# Reshaping a minibinder against a DNA repair methyltransferase

The target is the methylated-DNA–protein-cysteine methyltransferase of *Undibacterium luofuense*, possibly a single domain of it.

Target sequence: MQKFFSEFSTPVGVLTLVATERALGGVFFERHAHFQGMAKMQRADDLPVFGMLREQLTEYFAGKRSSFSVPLDLSAGTVFQQQVWRLLAEIPYGKTLSYAGLAEKLANPKAVRAVGAANGRNPFSILLPCHRVIASDGRLTGYAGGLENKAFLLKFEASNQQLFAE

Starting binder, 88 residues: MLVKVKIKEPKVKIGKDPIIPSVVLAELEEEELPKLEEKLKEAYKIAEEIKEFLERKGFEVSFKIYVMEPSKNRVYIIVTFFIKPRKR

This is the structural model for those sequences.
Amino acid sequence: MQKFFSEFSTPVGVLTLVATERALGGVFFERHAHFQGMAKMQRADDLPVFGMLREQLTEYFAGKRSSFSVPLDLSAGTVFQQQVWRLLAEIPYGKTLSYAGLAEKLANPKAVRAVGAANGRNPFSILLPCHRVIASDGRLTGYAGGLENKAFLLKFEASNQQLFAE
Amino acid sequence: MLVKVKIKEPKVKIGKDPIIPSVVLAELEEEELPKLEEKLKEAYKIAEEIKEFLERKGFEVSFKIYVMEPSKNRVYIIVTFFIKPRKR
Repeated sequence: MQKFFSEFSTPVGVLTLVATERALGGVFFERHAHFQGMAKMQRADDLPVFGMLREQLTEYFAGKRSSFSVPLDLSAGTVFQQQVWRLLAEIPYGKTLSYAGLAEKLANPKAVRAVGAANGRNPFSILLPCHRVIASDGRLTGYAGGLENKAFLLKFEASNQQLFAE
Repeated sequence: MLVKVKIKEPKVKIGKDPIIPSVVLAELEEEELPKLEEKLKEAYKIAEEIKEFLERKGFEVSFKIYVMEPSKNRVYIIVTFFIKPRKR
């Protein structure tokens, strides 16, 4: 299946957007652990799914959007990874969940390390909010896009206060 | 579309973690795109005024302005403020 890419400049740097014709395959930071690059992908800036994503990311960084509706293709993940990634979408904007809490939601409390690994392999940065998963003591222990970006996203979401009404 | 921003006293608690609020300063559509440079100048002026207002209230403030282009026909000018209480 042909994969396409585009790039989008945001407050957290230039994101690489990856999709097939009808669904996203990933959203990656400039420096992103586990991302293999764009080899064998065709640039397609006008792909409709990329247009939809750019609109929703713009609304997110404008403080006007808290969740995403762009179609996601999770099929690159194992069955276990897909279960973890679907649960990420349920973590509310501006809230966090511990790795142990996420394992509990899977009804598999012994799987904390495996859940952490699956969380780190999430290919849908921001849209599936792996940045909202933190250590039980509140520490930011890892993030594929780097801890600086994780801290920004967490503070941004927590601080999405209406400083100015319009 | 022209977006107007009104200044309100922020709800930043002294001694709490810094906050990073964002707001749209301008949204340019269709016929407004040639005015982007003018709108950026206005955005910087507005951001500076907000920064000065907050500094008079006892905060440390910086900001960054981002131009986001969700499509070829639309541009958003967004400011993100970095606000924390002044320690001394």

The site on the target includes a helix running through Arg54, Glu55, Thr58, Phe61 and Ala62, with Phe8 and Pro11 nearby. Another helix contributes Phe152, Lys155 and Phe156, and leads into a tail bearing Leu163 and Phe164. The binder meets this surface mainly with its strands.

All structures and binding effects here are computed, not measured, and may be mistaken.

## E69V and R74E

Both substitutions fall in a binder loop. Glu69 only grazes target Phe8 and Arg54, while Arg74 forms a salt bridge with target Glu55.

The variant comes out behind in the prediction. Val69 remains peripheral, and Glu74 finds no stable partner. Replacing an attractive charge with a repulsive one is the likely cost, though the pair leaves that unproven.

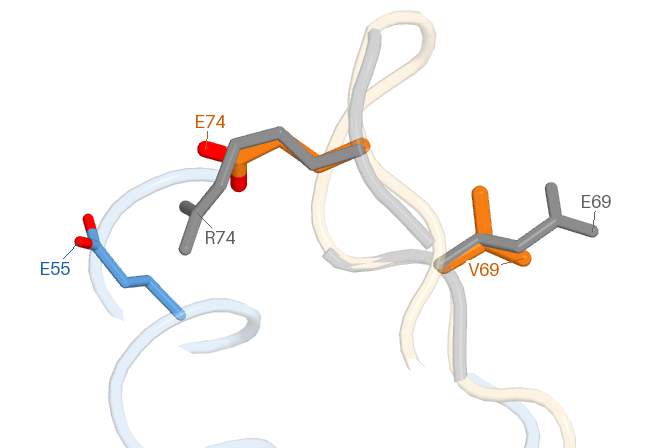
E69V and R74E with target Glu55, showing old side chains in gray, new ones in orange and target residues in blue. Throughout, dashed lines are the polar contacts of just the one model drawn; the discussion ignores those that don't recur across predictions.

## V23A and P70F

The binder's Val23, on strand 3, rests against target Phe164. Its loop residue Pro70 lies on target Arg54, Glu55 and Thr58, with a backbone hydrogen bond to Arg54.

Predicted affinity falls sharply, and no reliable binding arrangement emerges. Alanine offers less hydrophobic surface, and phenylalanine replaces a compact, rigid residue with a bulky one. Either could be responsible.

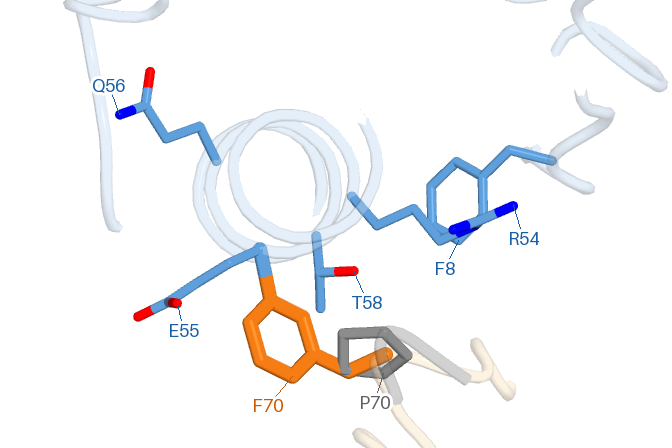
P70F with target Phe8, Arg54, Glu55 and Thr58.

## K35L and Y76V

Lys35, in the binder's helix, has no lasting contact with the target. Tyr76, on strand 5, leans on target Thr58.

This pair is predicted to bind better and becomes the working design. Leu35 stays off the interface, while Val76 keeps the Thr58 contact. Binder Ile78 now reaches target Phe61, and binder Leu54 and Ile83 reach target Leu163. The smaller, strand-favoring valine may let the sheet settle closer, but Leu35 could also contribute through the fold.

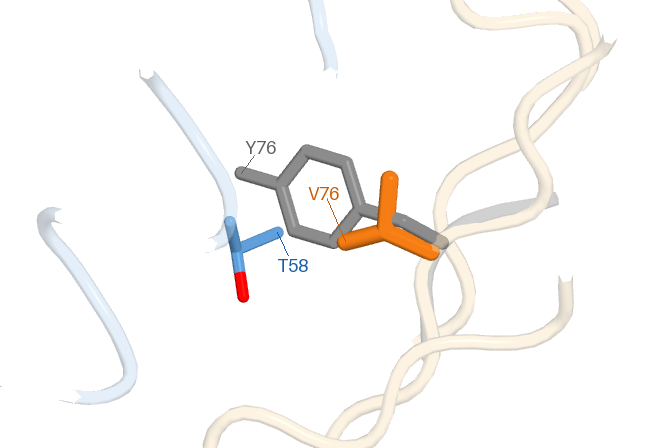
Y76V beside target Thr58.

## Y66F, K72M and R74N

Tyr66, on binder strand 4, sits against target Pro11. In the following loop, Lys72 and Arg74 form salt bridges with target Asp46 and Glu55, respectively.

Together, the substitutions are expected to reduce affinity greatly. Phe66 keeps Pro11 and adds target Phe152, but both salt bridges vanish and the binder shifts. The added aromatic contact seems unable to offset neutralizing the loop.

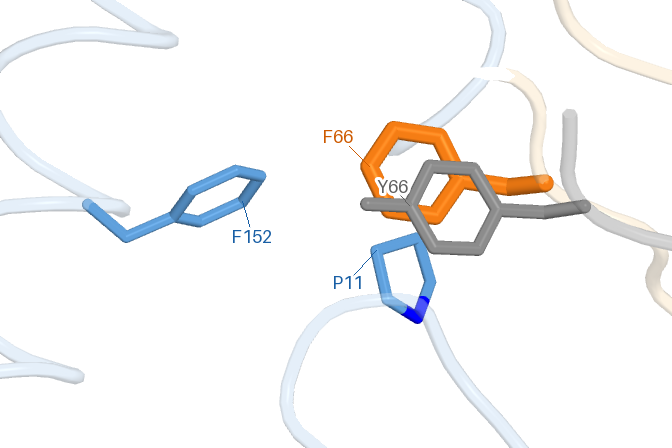
Y66F with target Pro11 and Phe152.

## S22G

Ser22, on binder strand 3, touches target Phe156 and hydrogen-bonds through its backbone to target Asn160.

Predicted affinity falls. Gly22 only skims the surface, and the binder moves, pulling its Ile20 off target Phe152 and Lys155. Glycine's flexibility may loosen the strand in this version of the design.

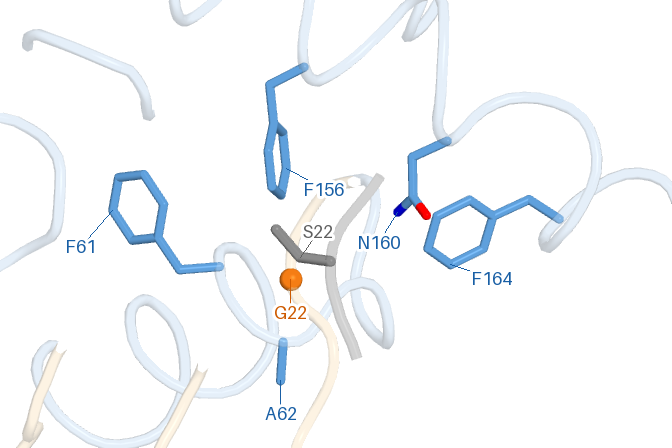
S22G amid target Phe61, Ala62, Phe156 and Asn160.

## K8L and I78P

The binder's loop residue Lys8 makes a backbone-to-backbone hydrogen bond with target Leu163 and touches target Ala165. Ile78, on strand 5, covers target Phe61 and Ala62.

The variant comes out far behind in the prediction. Leu8 lets go of the target's tail, and Pro78 retains only Ala62. Proline lacks the backbone NH used in sheet pairing, so it may distort the strand, although either substitution could hurt.

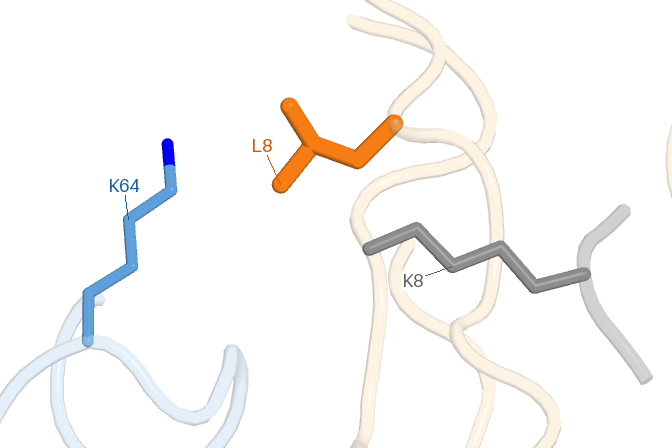
K8L near target Lys64, with the old binder overlaid on the new pose.

## K8E

Here the binder's Lys8, which holds target Leu163 and Ala165, changes alone.

The substitution is predicted to be harmful. Glu8 disengages, binder Pro10 and Val23 also leave the tail, and binder Glu27 loses its salt bridge with target Lys64. Since leucine disengaged too, lysine may help position this loop, even though its hydrogen bond uses the backbone.

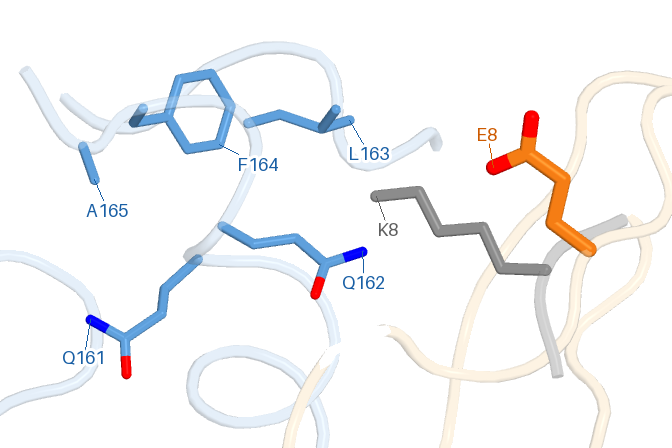
K8E beside the target's tail, from Gln161 to Ala165.

## P10K

Pro10, on binder strand 2, nestles against target Leu163.

Predicted affinity is essentially unchanged, so the working design stays. Lys10 keeps Leu163 and adds hydrogen bonds to target Asn160 and the backbone of target Ala62. Meanwhile, binder Ile19, Pro21 and Val23 give up contacts, which may cancel the gain.

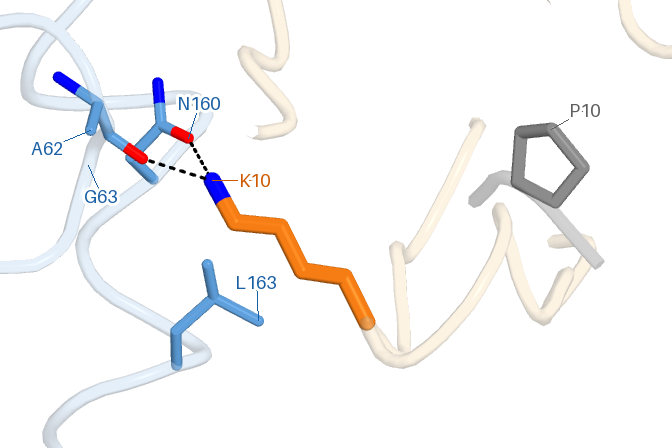
P10K with target Ala62, Asn160 and Leu163, the old binder overlaid on the new pose.

## E69Q

The binder's Glu69 sits at the rim, just brushing target Phe8 and Arg54.

Removing its charge is predicted to be harmless but brings no benefit, and the substitution is not kept. Gln69 is equally peripheral, suggesting that the glutamate gains little from the nearby arginine.

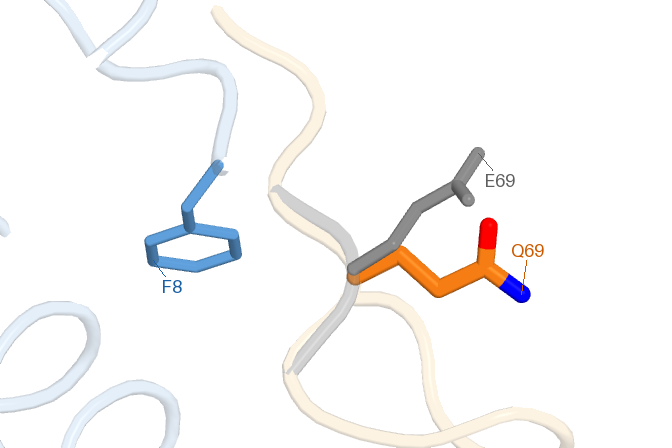
E69Q near target Phe8.

## I19N

Ile19, on binder strand 3, lies against target Ser159.

This variant is predicted to bind much worse. Asn19 makes no lasting contact, the binder shifts, and neighboring Ile20 loses both target Lys155 and its backbone hydrogen bond to Ser159. Branched, hydrophobic isoleucine suits a strand better than asparagine does, so it probably helps hold this segment in place.

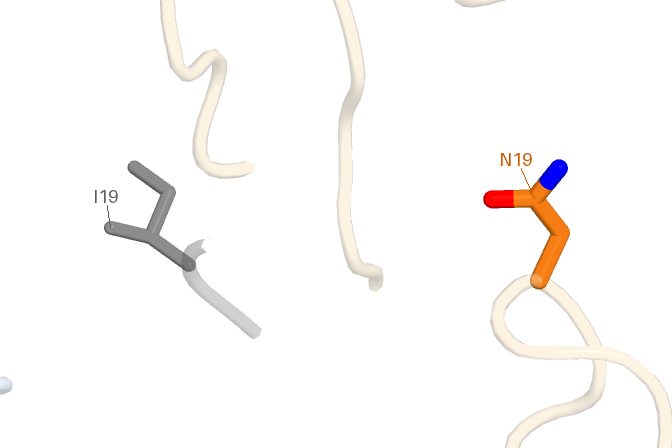
I19N with the old binder overlaid on the new pose and no target residue close enough to draw.

## T80I

Thr80, on binder strand 5, makes no consistent contact with the target.

Predicted affinity rises, and Ile80 joins the working design. It reaches target Pro11 and Phe156, while binder Ile20 and Ser22 gain hydrogen bonds and a few contacts elsewhere fade. Isoleucine keeps threonine's strand-friendly branching but is longer and nonpolar, which probably suits this hydrophobic patch.

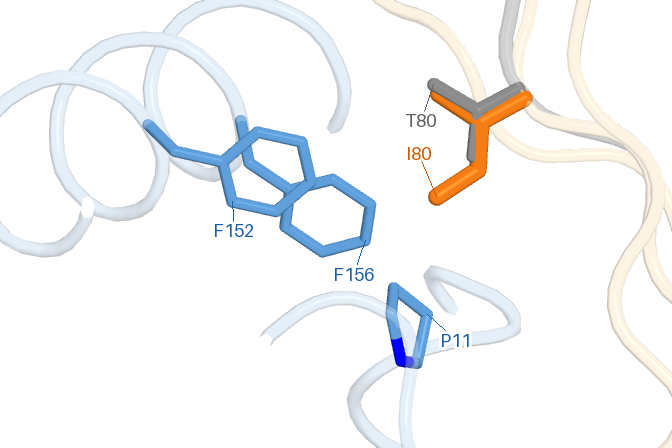
T80I with target Pro11, Phe152 and Phe156.

## Y66V, E69S and P70M

The binder's Tyr66 contacts target Pro11, and its Glu69 remains at the rim. Pro70 rests on target Glu55 and Thr58 and hydrogen-bonds to Arg54.

The combination is predicted to be very harmful. Val66 touches target Thr10 and Pro11, and Ser69 stays marginal. Met70 still meets the helix but lacks the Arg54 bond. Farther away, binder Ile20 and Ser22 lose their bonds to target Asn160. Giving up proline's rigidity or tyrosine's bulk may change how the whole sheet sits.

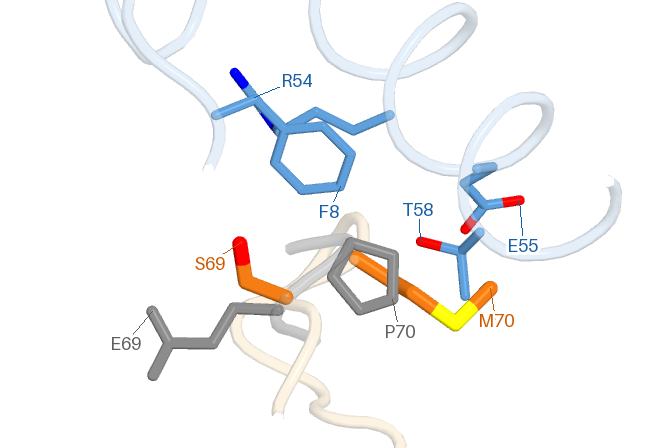
P70M and E69S with target Phe8, Arg54, Glu55 and Thr58.

## P10K, P21L and K72R

Binder Pro10 touches target Leu163, and Pro21, on strand 3, touches both Leu163 and Phe164. Lys72 pairs with target Asp46.

The variant comes out ahead in the prediction, and all three substitutions carry forward. Lys10 keeps Leu163, Arg72 preserves the salt bridge, and Leu21 only grazes target Asn160. Binder Lys13 gains a backbone hydrogen bond to target Gln162, and Ile19 returns to Ser159, although Ile80 leaves Phe156.

Removing the prolines may let the strands fit the tail better. P10K alone was neutral in an earlier design, and no single substitution can take the credit here.

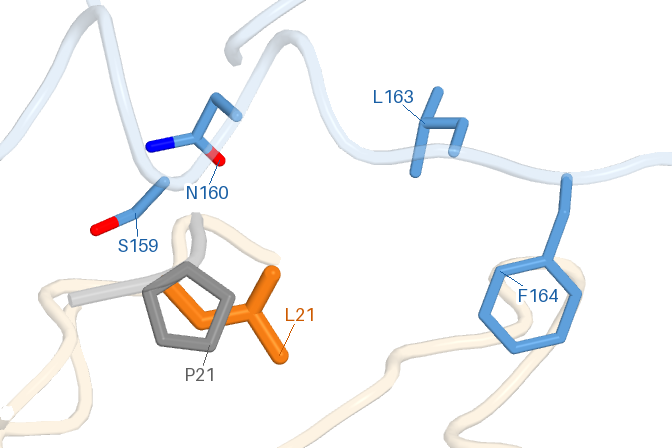
P21L with target Ser159, Asn160, Leu163 and Phe164.

## F63Y

Phe63, on binder strand 4, does not engage the target.

The prediction barely moves, and phenylalanine stays. Tyr63 also makes no stable contact, so its added hydroxyl apparently has nothing to offer the interface.

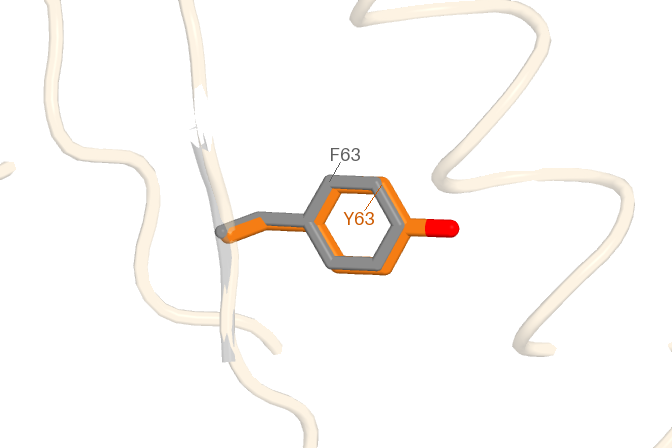
F63Y, with no target residue near enough to draw.

## S22G and I46R

Binder Ser22 now touches target Ala62 and Phe156, and hydrogen-bonds to Asn160 and the backbone of Phe61. Ile46, in the binder's helix, has no regular target partner.

Predicted affinity holds level, and the pair is not adopted. Gly22 makes only glancing contacts and Arg46 none, while binder Lys10 gains a hydrogen bond to the backbone of target Ala62. Glycine was costly earlier, so the intervening substitutions or Arg46 may compensate. The contacts do not settle which.

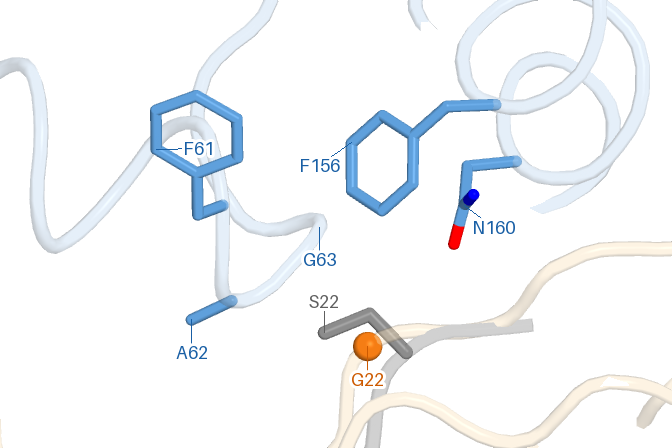
S22G with target Phe61, Ala62, Phe156 and Asn160.

## S22M, Y66V and P70D

These substitutions span the interface. Binder Ser22 sits by target Phe61, Ala62, Phe156 and Asn160, Tyr66 on target Pro11, and Pro70 against target Arg54, Glu55 and Thr58.

Predicted affinity drops steeply, and the model finds no convincing complex. Methionine may crowd serine's small space, valine removes an aromatic ring, and aspartate could repel Glu55. Their separate effects are unknown.

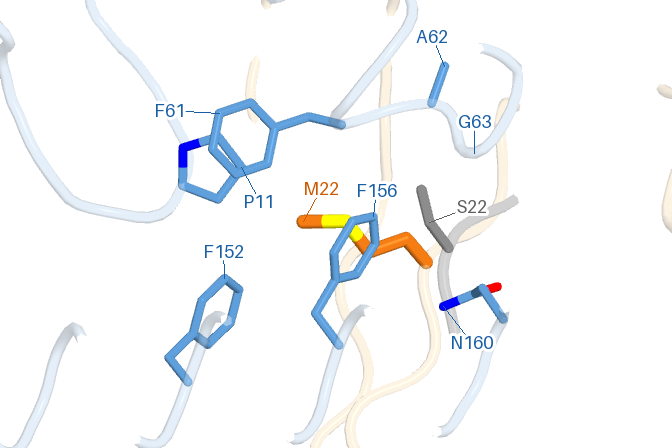
S22M among target Pro11, Phe61, Ala62, Phe152, Phe156 and Asn160.

## E69R

This substitution reverses the charge of binder Glu69, which lightly touches target Phe8 and Arg54.

The variant ties with the working design in the prediction and is set aside. Arg69 stays at the rim. With negative, neutral and positive residues all tolerated, charge seems to matter little here.

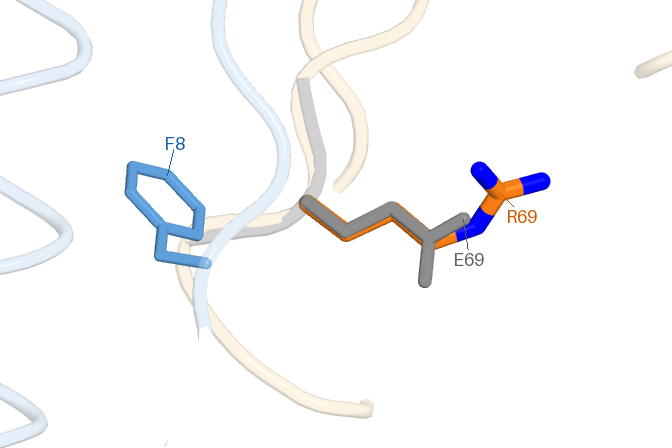
E69R near target Phe8.

## What this target wants

The best design carries P10K, P21L, K35L, K72R, Y76V and T80I. It is predicted to bind far better than the starting binder, with a confidently modelled interface.

Final sequence: MLVKVKIKEKKVKIGKDPIILSVVLAELEEEELPLLEEKLKEAYKIAEEIKEFLERKGFEVSFKIYVMEPSRNRVVIIVIFFIKPRKR

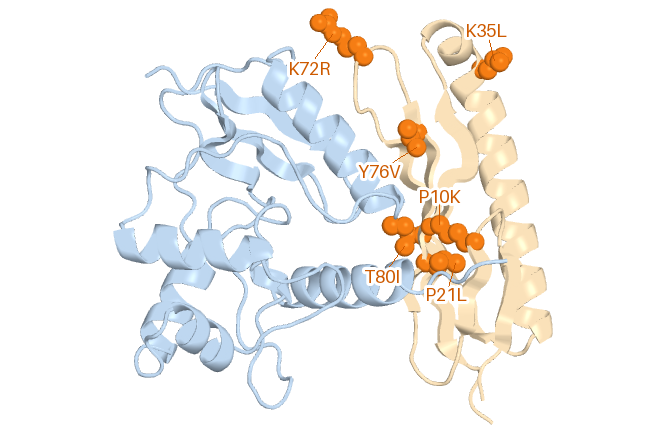
The final complex, with the target in pale blue, the binder in pale orange and the changed side chains as orange spheres.

The predictions favor a largely hydrophobic sheet. The binder's Val76 and Ile78 cover target Thr58, Phe61 and Ala62. Its Tyr66, Met68 and Ile80 gather around target Pro11, and its Phe82 meets target Phe152. Branched nonpolar residues suit binder positions 19 and 20, which lie along the target helix from Phe152 to Asn160, with Ile20 adding backbone hydrogen bonds. Position 22 appears to suit a small residue, preferably serine.

Around the edges, the predictions favor positive side chains at binder positions 72 and 74, facing target Asp46 and Glu55. They also support keeping Pro70 against the target helix, Glu27 opposite target Lys64, and Lys8 in its loop. Binder position 69 is permissive, and position 63 accepts either aromatic tested.

The clearest substitutions to avoid are asparagine at 19 and glutamate at 8. Proline at 78, loss of the loop's positive charges, and replacement of Tyr66 or Pro70 also accompany weaker predicted binding, though each was tested only in combination.